# Tuning an antibody Fv against a PaaI family thioesterase

The surface covered by this antibody lay near the N-terminus of a PaaI family thioesterase from Pseudomonadota. It comprised a helix that mixed charged residues with small or hydrophobic ones, plus neighbouring loops and part of a strand.

Target sequence: MTEDEPGLSRADADALLGDVFAPWVQDLNLSVETVSAQSAILRMPFDEKLCRIGGMICGQALLTGADTAMVIAICSALGGFKPFTTVDLTVNYMRPIANEDALLTAKIMRQGRTMVFCNTEITGSENGKLSAFSTGTYALVG

Starting Fv: VH: QVQLVQSGAEVKKPGASVKVSCKAFGYTFTRHLIHWVRQAPGQGLEWVGWIAIYLDITRYAQKFQGRVTMTRDTSISTAYMELSRLRSDDTAVYYCARQSDDDRGVLDSWGQGTMVTVSS VL: DIQMTQSPSSVSASVGDRVTIACQASQYVYSFLNWYQQRPGKAPQLLIYKASNLASGVPSRFSGSGSGTDFTLTINSLQPEDFATYYCQQGQNSVYTFGGGTKLEIK

Co-folded model of the target and the binder:
């Protein structure tokens, strides 16, 4: 028995980022750092238009990035894009990120028949410190 | 080693359609996007769109929406671009290009081009 | 769409000269900016990727710099084979665009 395909290629994951998400989500300009069978690391480039007063990346961008990163990780585990619904999404914001990119490291914690449980660690790309942590629960449709 | 070989020149009348092929050699066809880029005589490069081979997802430049269709046949490692309702200003060389697996948006290998001439 | 503006549209220079070609993006593209060389009658070839990295086989007389919106391609010690048209291209988002090209003519 040959090993199953390891999930999406980086090129496939980038294609999903540029196609299947709402246009305003695409305006985050997320890129794929890595993708594997049960994980994805996305980069959110620092951009002043994503910042709140004070110059830090706003929580809405970080929440949206984490959700997107978990979706990419799930698509990788499924070997393609399939419709599914966010059931629960929680973010704990611990540190600001300013003047550096954010890295969103999504991992599948458990993949059931109809439910997938994920988390995402959000770090500053330069300092490497945990700035936010997200958990998400997703329901597979159909 | 990596090579993209395109179909031969085409002459078409206004209103017709053309389908250009791009056969890939020397790499895993399904792991790379294929882009299509055209160049009218004496003009610059114009991006037409891309296809994600494995996922069969496409994205087209706005000006070609509704007239262009990009497809592929993975069994023969071949990508296709079809342009319909041809006009004289569609006369151009059409290139296919492979996107790098390592670097987003980097077109690291190009086909030789296919001249499409639209004339009465 | 991100518009890419190249300048100059053409330049005439002598062998051995240093030539600089500019490319400006209408929106922030970070370092997702690539350069292509197209010799007359040939397909484009990748020259520089991600603003400053030379593609395989490209002579060290070529260099690229910039980030964000302003980028440059520099050719040091121009050679006769460098007669070509040069295009910048942004690869930041899923809708890609090219600059208008800069034709380099060697006197």
């Amino acid at each position: 028995m040959t090993e199953d395909e390891p999930g999406l290629s980086r090129a496939d994951a980038d294609a999903l980022l540029g196609d299947v998400f709402a246009p305003w989500v695409q305006d985050l300009n997320l890129s794929v750092e890595t993708v594997s069978a049960q994980s994805a690391i996305l980069r959110m480039p620092f951009d002043e238009k994503l910042c709140r007063i004070g110059g830090m990346i706003c929580g809405q961008a970080l929440l949206t990035g984490a959700d997107t990163a978990m979706v990419i990780a799930i698509c990788s585990a499924l070997g393609g894009f399939k419709p599914f619904t966010t059931v629960d999404l929680t973010v704990n914001y611990m540190r600001p990120i300013a003047n550096e990119d954010a890295l969103l490291t999504a991992k599948i914690m458990r993949q059931g028949r109809t439910m997938v449980f994920c988390n995402t660690e959000i770090t500053g790309s330069e300092n490497g410190k945990l700035s936010a942590f997200s958990t998400g629960t997703y329901a597979l449709v159909g | 080693q990596v090579q993209l070989v395109q179909s031969g020149a085409e002459v078409k009348k206004p209103g017709a359609s053309v389908k250009v092929s791009c056969k890939a050699f020397g790499y895993t066809f399904t792991r790379h996007l294929i882009h299509w880029v055209r160049q009218a005589p004496g003009q610059g490069l114009e991006w037409v769109g891309w296809i994600a081979i494995y996922l069969d997802i496409t994205r087209y430049a706005q000006k070609f929406q509704g007239r262009v269709t990009m497809t592929r046949d993975t069994s023969i490692s071949t990508a296709y671009m079809e342009l319909s309702r041809l006009r004289s200003d569609d006369t151009a060389v059409y290139y296919c290009a492979r996107q790098s697996d390592d670097d987003r948006g980097v077109l690291d290998s190009w086909g030789q081009g296919t001249m499409v001439t639209v004339s009465s | 769409d991100i518009q890419m503006t190249q300048s100059p549209s053409s330049v005439s220079a002598s062998v051995g000269d240093r030539v600089t070609i500019a490319c400006q993006a209408s929106q922030y593209v970070y370092s997702f900016l690539n350069w292509y060389q197209q010799r007359p009658g040939k397909a484009p070839q990748l020259l520089i990727y991600k603003a400053s990295n030379l593609a395989s086989g490209v002579p060290s007389r070529f260099s690229g710099s910039g980030s964000g919106t302003d980028f440059t391609l520099t050719i040091n010690s121009l050679q006769p084979e460098d007669f070509a048209t040069y295009y910048c291209q942004q690869g930041q988002n899923s809708v890609y665009t090219f600059g208008g090209g800069t034709k380099l003519e060697i006197k």

All structures and binding outcomes here were computed, and none was tested experimentally. Binder residues are marked HC (heavy chain) or LC (light chain), unmarked residues belong to the target, and numbering is sequential along each chain. Each mutant was built on and compared with the incumbent, the best design so far.

## 1. HC T30V

HC T30, in CDR-H1, only grazed D12. With HC T30V in place, predicted binding fell, and the starting design stayed. The mutant could not be placed reliably on the target. Valine swaps threonine's hydroxyl for a methyl group, but so faint a contact did not explain the loss.

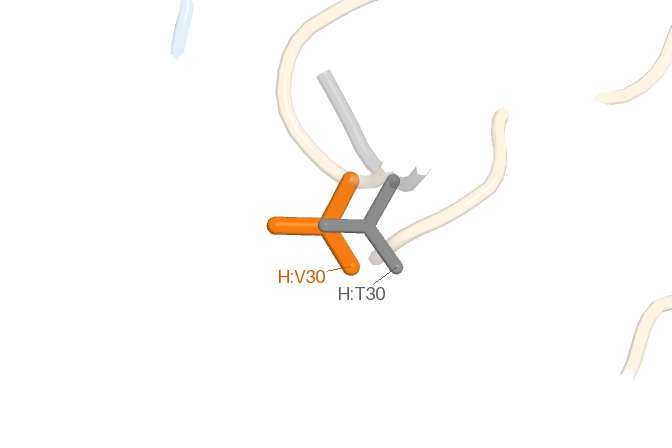
HC T30V is shown with no target residue near enough to draw; in close-ups, the old side chain is gray, the new one orange and target residues blue. Each close-up shows one of several predicted models, with close polar atoms joined by dashes; the discussion ignores those that don't recur across predictions.

## 2. LC F32Y

LC F32, in CDR-L1, lightly touched S31 on the target's strand. Relative to the incumbent, LC F32Y made the modelled interaction stronger, and it was kept. The tyrosine hydrogen-bonded to S31, suggesting that its added hydroxyl turned a marginal contact into a useful one.

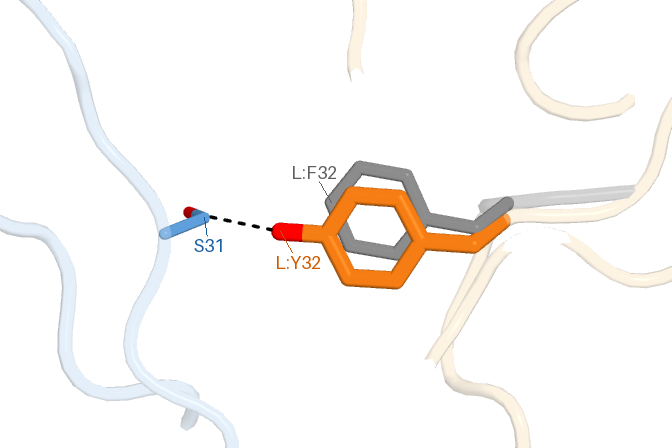
LC F32Y is shown beside target S31.

## 3. LC Y32N

Asparagine replaced the tyrosine that bonded to S31. Predicted affinity was flagged as sharply down, so tyrosine stayed. No dependable pose emerged. Asparagine can also hydrogen-bond, but it probably lacked the reach and bulk of the ring.

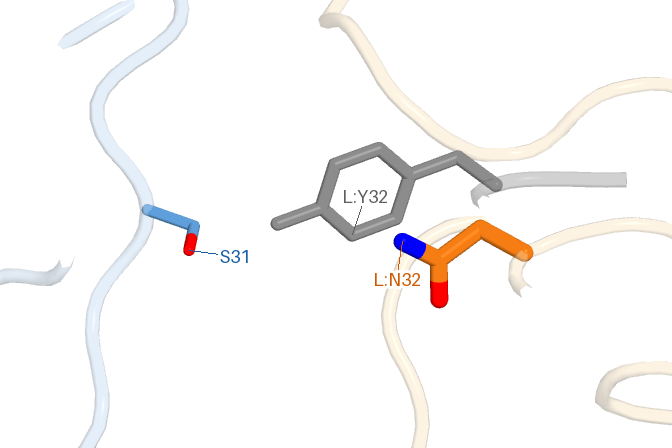
LC Y32N is shown beside target S31.

## 4. HC I57L

HC I57, in CDR-H2, rested against D19 on the helix. The HC I57L variant showed improved predicted binding and became the incumbent. Leucine reached A15 as well as D19, perhaps because branching farther from the backbone suited the helix surface. Elsewhere, HC R104 gained a salt bridge to D14, while HC Y54 lost its packing against D12.

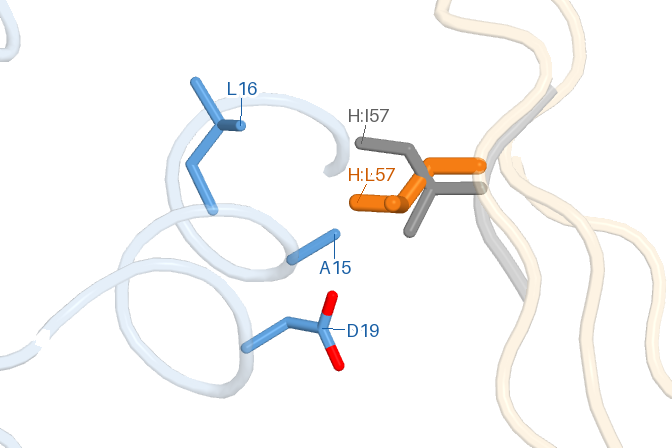
HC I57L is shown with target A15, L16 and D19.

## 5. HC Q99E

HC Q99, in CDR-H3, made only glancing contact with A11. The model suggested that HC Q99E enhanced recognition of the target, and it was carried forward. Glutamate formed a salt bridge with R10, so adding charge at the same length was the likely benefit. The backbones of HC S100 and HC D101 also bonded to R10, taking over from HC D102.

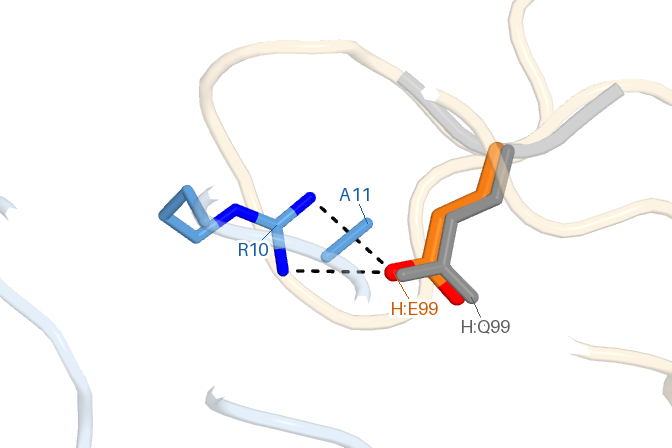
HC Q99E is shown with target R10 and A11.

## 6. HC R104P

HC R104, in CDR-H3, lay against D14, formed a salt bridge with it and hydrogen-bonded to the L30 backbone. With proline here, the Fv was predicted to bind far more loosely, and the incumbent held. No trustworthy complex was obtained. Proline could supply neither polar interaction and may also have distorted the loop.

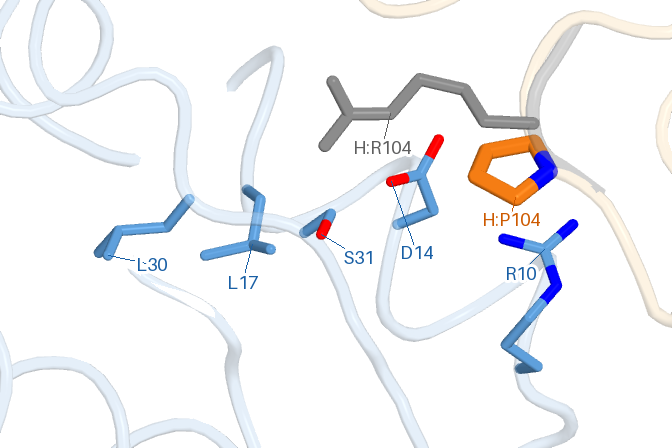
HC R104P is shown with target R10, D14, L17, L30 and S31.

## 7. HC R31L

HC R31, in CDR-H1, hydrogen-bonded to the G7 backbone and met S9 through packing and a bond from its own backbone. With HC R31L in place, computed binding fell steeply, and the mutation was dropped. The pose was uncertain, but a hydrophobic side chain plausibly suited this polar stretch of loop poorly.

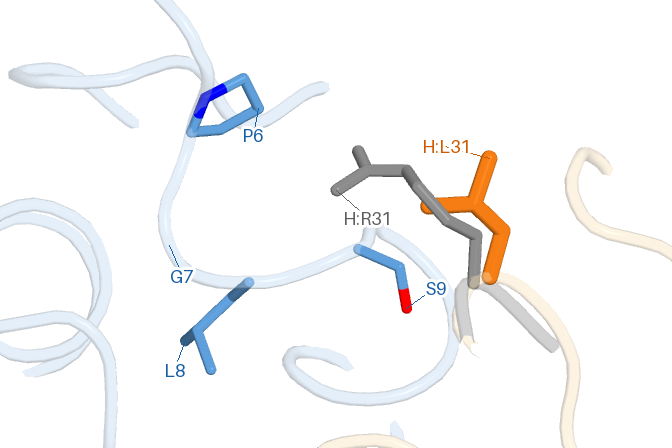
HC R31L is shown with target P6, G7, L8 and S9.

## 8. HC L55S + LC Y30R

HC L55, in CDR-H2, sat against D12 and L16. LC Y30, in CDR-L1, hydrogen-bonded to N29 and D47 and leaned on N29 and P45. Relative to the incumbent, the pair made the predicted interaction much weaker and was discarded.

The serine hydrogen-bonded to D12 but gave up leucine's packing, and the arginine merely brushed N29. HC L57 lost its helix contacts and HC Y54 its bond to G79, although LC S94 gained contact with D19. Lost packing probably outweighed the new bonds, but neither mutation could be blamed alone.

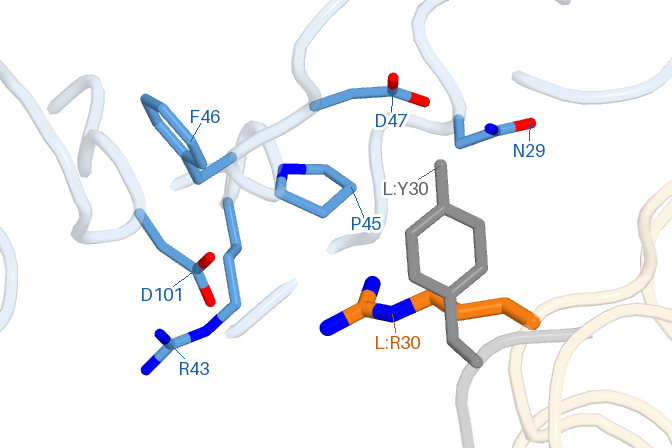
LC Y30R is shown with target N29, R43, P45, F46, D47 and D101.

## 9. HC R31V + HC L57S

HC R31 engaged G7 and S9, while HC L57 covered A15 and D19. The affinity prediction came back far lower, leaving the incumbent unchanged. The mutant had no reliable pose. Valine may have been too short and nonpolar for the loop, and serine too small to cover the helix, but their effects were not separated.

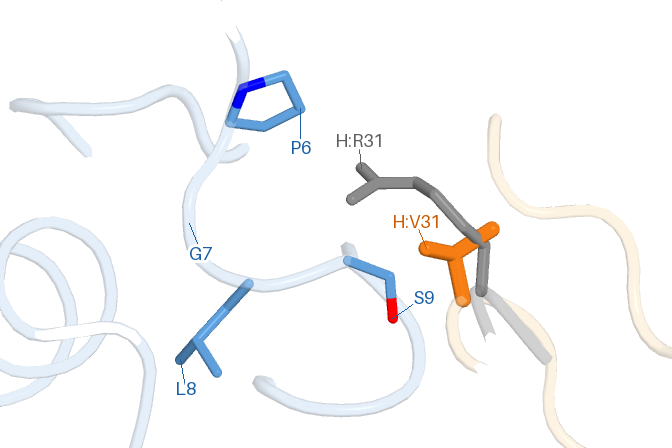
HC R31V is shown with target P6, G7, L8 and S9.

## 10. HC R104Q

Glutamine replaced the arginine linking D14 to the L30 backbone. The HC R104Q variant showed greatly reduced predicted binding and was set aside. Its placement was unresolved. Because glutamine lacks proline's backbone constraints, this result pointed to a need for arginine's own charge and reach.

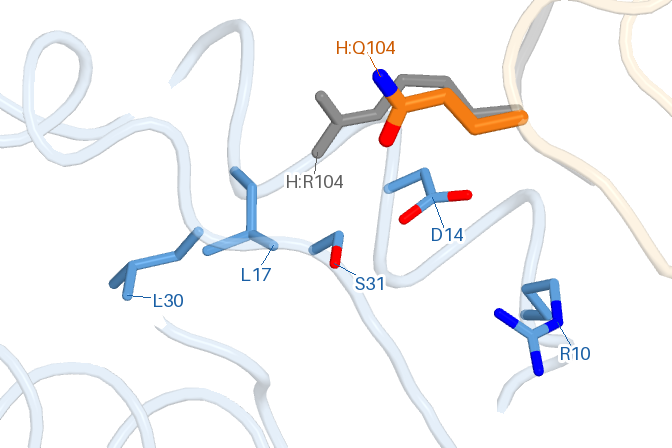
HC R104Q is shown with target R10, D14, L17, L30 and S31.

## 11. HC D102G + LC Y30G

HC D102, in CDR-H3, skimmed R10, whereas LC Y30 contacted N29, P45 and D47. The model suggested that the two glycines hindered recognition, and neither was kept.

HC G102 still skimmed R10, but LC G30 made no lasting contact. LC Y28 picked up P45, yet hydrogen bonds from HC R31 to G7, LC Q92 to N29 and LC S94 to G18 disappeared, and HC E99 sat near the like-charged D14. Removing the tyrosine was a plausible cause, though added flexibility in either loop could have contributed.

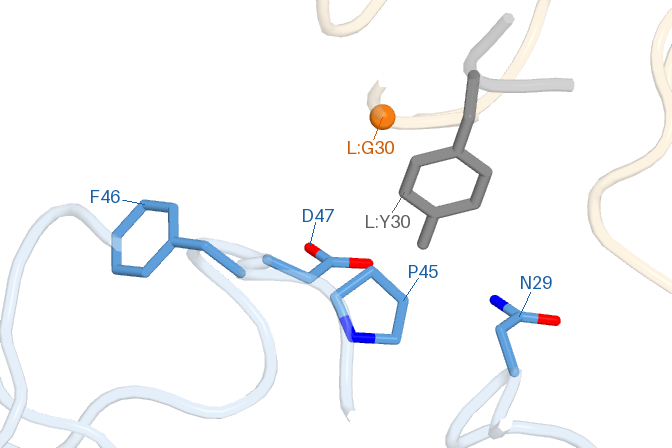
LC Y30G is shown with target N29, P45, F46 and D47.

## 12. HC I53P + HC E99D

HC I53, in CDR-H2, had no stable target contact, and HC E99 paired with R10. This double mutant was expected to bind more loosely, so the incumbent remained. Aspartate kept the salt bridge and proline stayed off the target, while HC R31 lost its bond to G7. The contacts did not clearly explain the result; the shorter acid or a stiffened CDR-H2 might have been responsible.

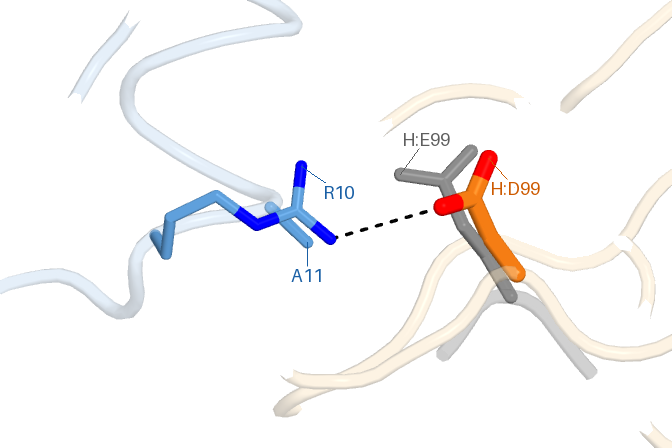
HC E99D is shown with target R10 and A11.

## 13. HC Y54L

HC Y54, in CDR-H2, nestled against L8, D12 and G79 and hydrogen-bonded to the G79 backbone. With HC Y54L in place, predicted binding stayed about level, and the incumbent was retained. Leucine touched only D12, while the HC D103 backbone gained a bond to R10. Either the ring contributed little or the new bond offset its loss.

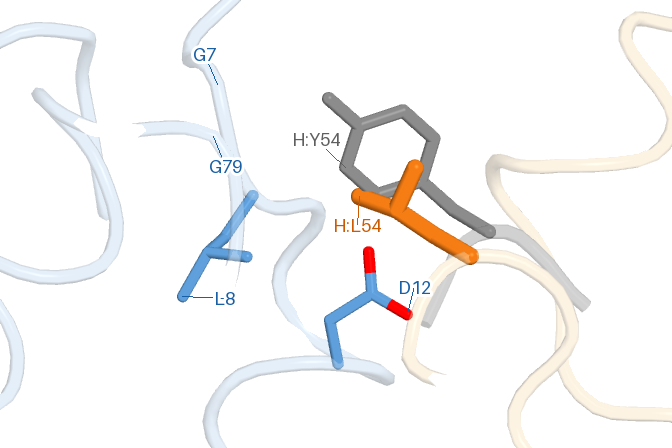
HC Y54L is shown with target G7, L8, D12 and G79.

## 14. HC R31E

This mutation reversed the charge of the residue contacting G7 and S9. Relative to the incumbent, HC R31E made the computed interaction weaker and was not adopted. Glutamate only grazed S9 and A11, and HC S100 lost its backbone bond to R10. The penalty was milder than with leucine, suggesting that polarity or length mattered here alongside charge.

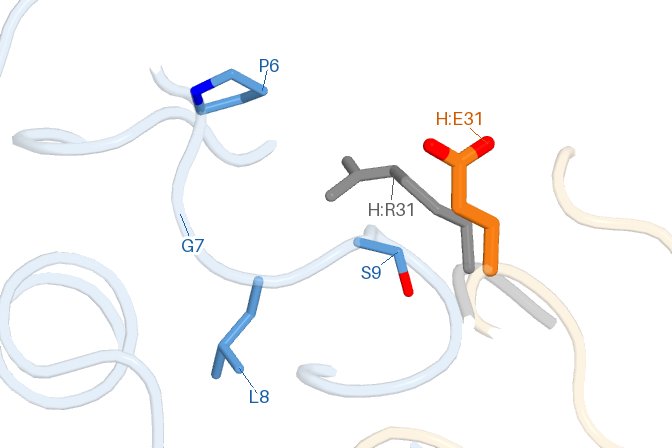
HC R31E is shown with target P6, G7, L8 and S9.

## 15. HC I34M + HC Y54K

HC I34, in CDR-H1, made no persistent target contact, while HC Y54 touched L8, D12 and G79. Predicted affinity registered as up, and the double mutant became the incumbent.

Lysine stayed against G79 and hydrogen-bonded to the G7 backbone, which HC R31 released. HC L55 gained packing against G80, and the HC D103 backbone bonded to R10. A flexible, positive side chain may have suited this acidic neighbourhood. Methionine remained off the target but could have acted indirectly, so the gain belonged to the pair.

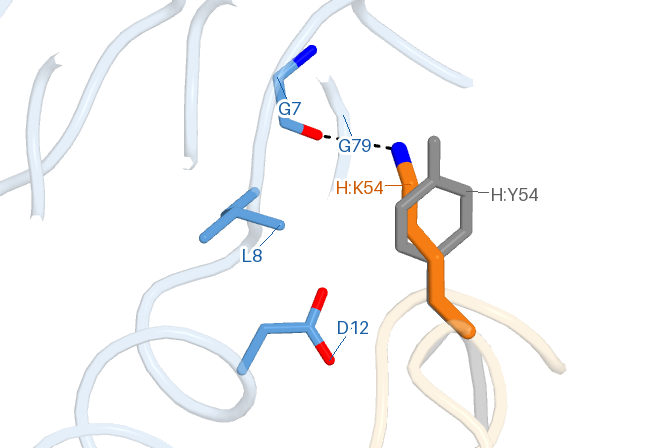
HC Y54K is shown with target G7, L8, D12 and G79.

## 16. HC L33V

HC L33, in CDR-H1, spanned A11 and A15, a helical turn apart. The HC L33V variant showed reduced binding in the model, so leucine stayed. Valine reached only A11 and was probably too short to cover both alanines. The contact between HC L55 and G80 and a salt bridge from HC R59 to D19 also vanished, although LC Y30 regained a bond to D47.

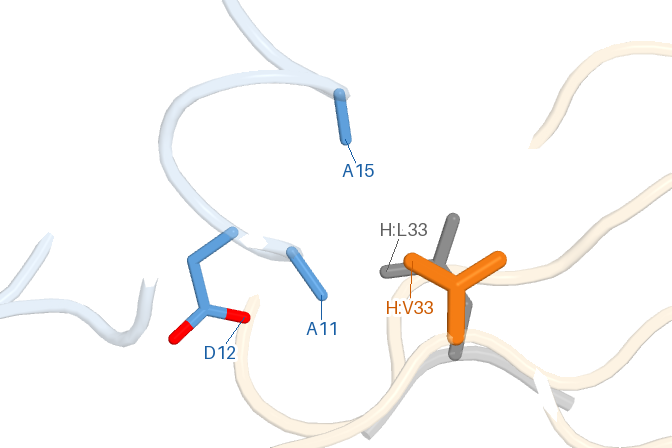
HC L33V is shown with target A11, D12 and A15.

## 17. HC L55Y + HC R104K

HC L55 packed against D12, L16 and G80, while HC R104 engaged D14, L30 and S31. Carrying both mutations, the Fv was predicted to bind much more loosely, and the incumbent stood. No credible pose was available. Tyrosine may have crowded its site, and lysine, though positive, lacks arginine's broad hydrogen-bonding head. Either or both could have caused the loss.

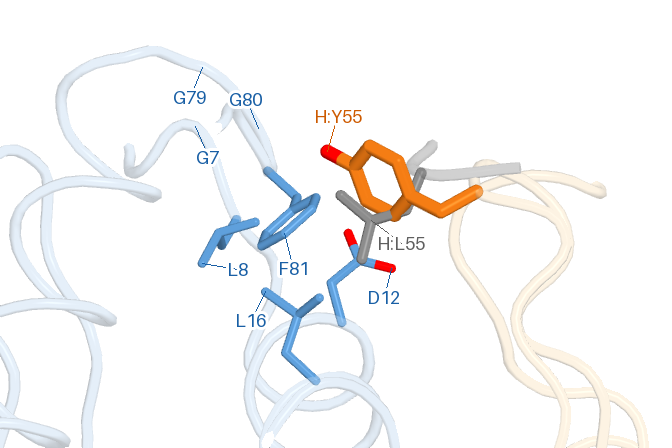
HC L55Y is shown with target G7, L8, D12, L16, G79, G80 and F81.

## The final design

The best design was mutant 15, carrying HC I34M + HC Y54K + HC I57L + HC Q99E + LC F32Y. Its predicted binding ranked far above the start's, and its interface was modelled with confidence.

Final Fv: VH: QVQLVQSGAEVKKPGASVKVSCKAFGYTFTRHLMHWVRQAPGQGLEWVGWIAIKLDLTRYAQKFQGRVTMTRDTSISTAYMELSRLRSDDTAVYYCARESDDDRGVLDSWGQGTMVTVSS VL: DIQMTQSPSSVSASVGDRVTIACQASQYVYSYLNWYQQRPGKAPQLLIYKASNLASGVPSRFSGSGSGTDFTLTINSLQPEDFATYYCQQGQNSVYTFGGGTKLEIK

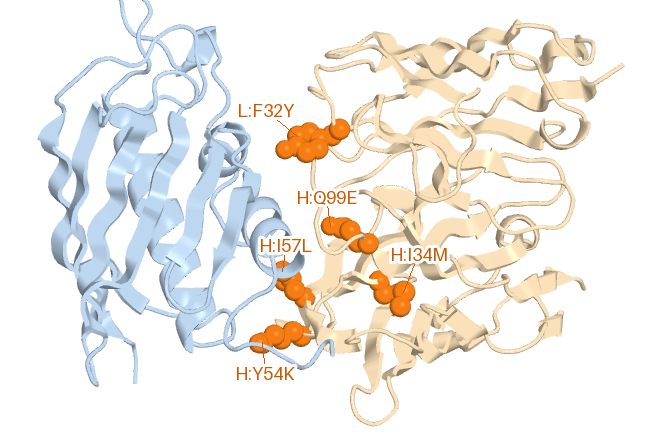
The whole final complex is shown with the target pale blue, the binder pale orange and side chains that differ from the start as orange spheres.

## What this target wants from a binder

The predictions favored complementary charges along the helix: HC E99 for R10, supported by the CDR-H3 backbone, HC R104 for D14, and HC R59 for D19. They also favored leucines at HC 33, 55 and 57 to cover A11, A15, L16 and their neighbours. HC W50 packed there too, although it and HC R59 were never varied.

Around the helix, the preferred residues were LC Y32 for bonding to S31 and HC R31 beside S9. LC Y30 against P45 was supported only by double mutants. HC 54 was more permissive, tolerating leucine and doing better with lysine when paired with HC I34M.

The predictions argued against replacing HC R104 or HC R31, shortening HC L33, removing the ring at LC 32, or putting valine at HC 30. Serines in the leucine patch and glycine or proline in the loops also warranted caution, though most were tried only in combination.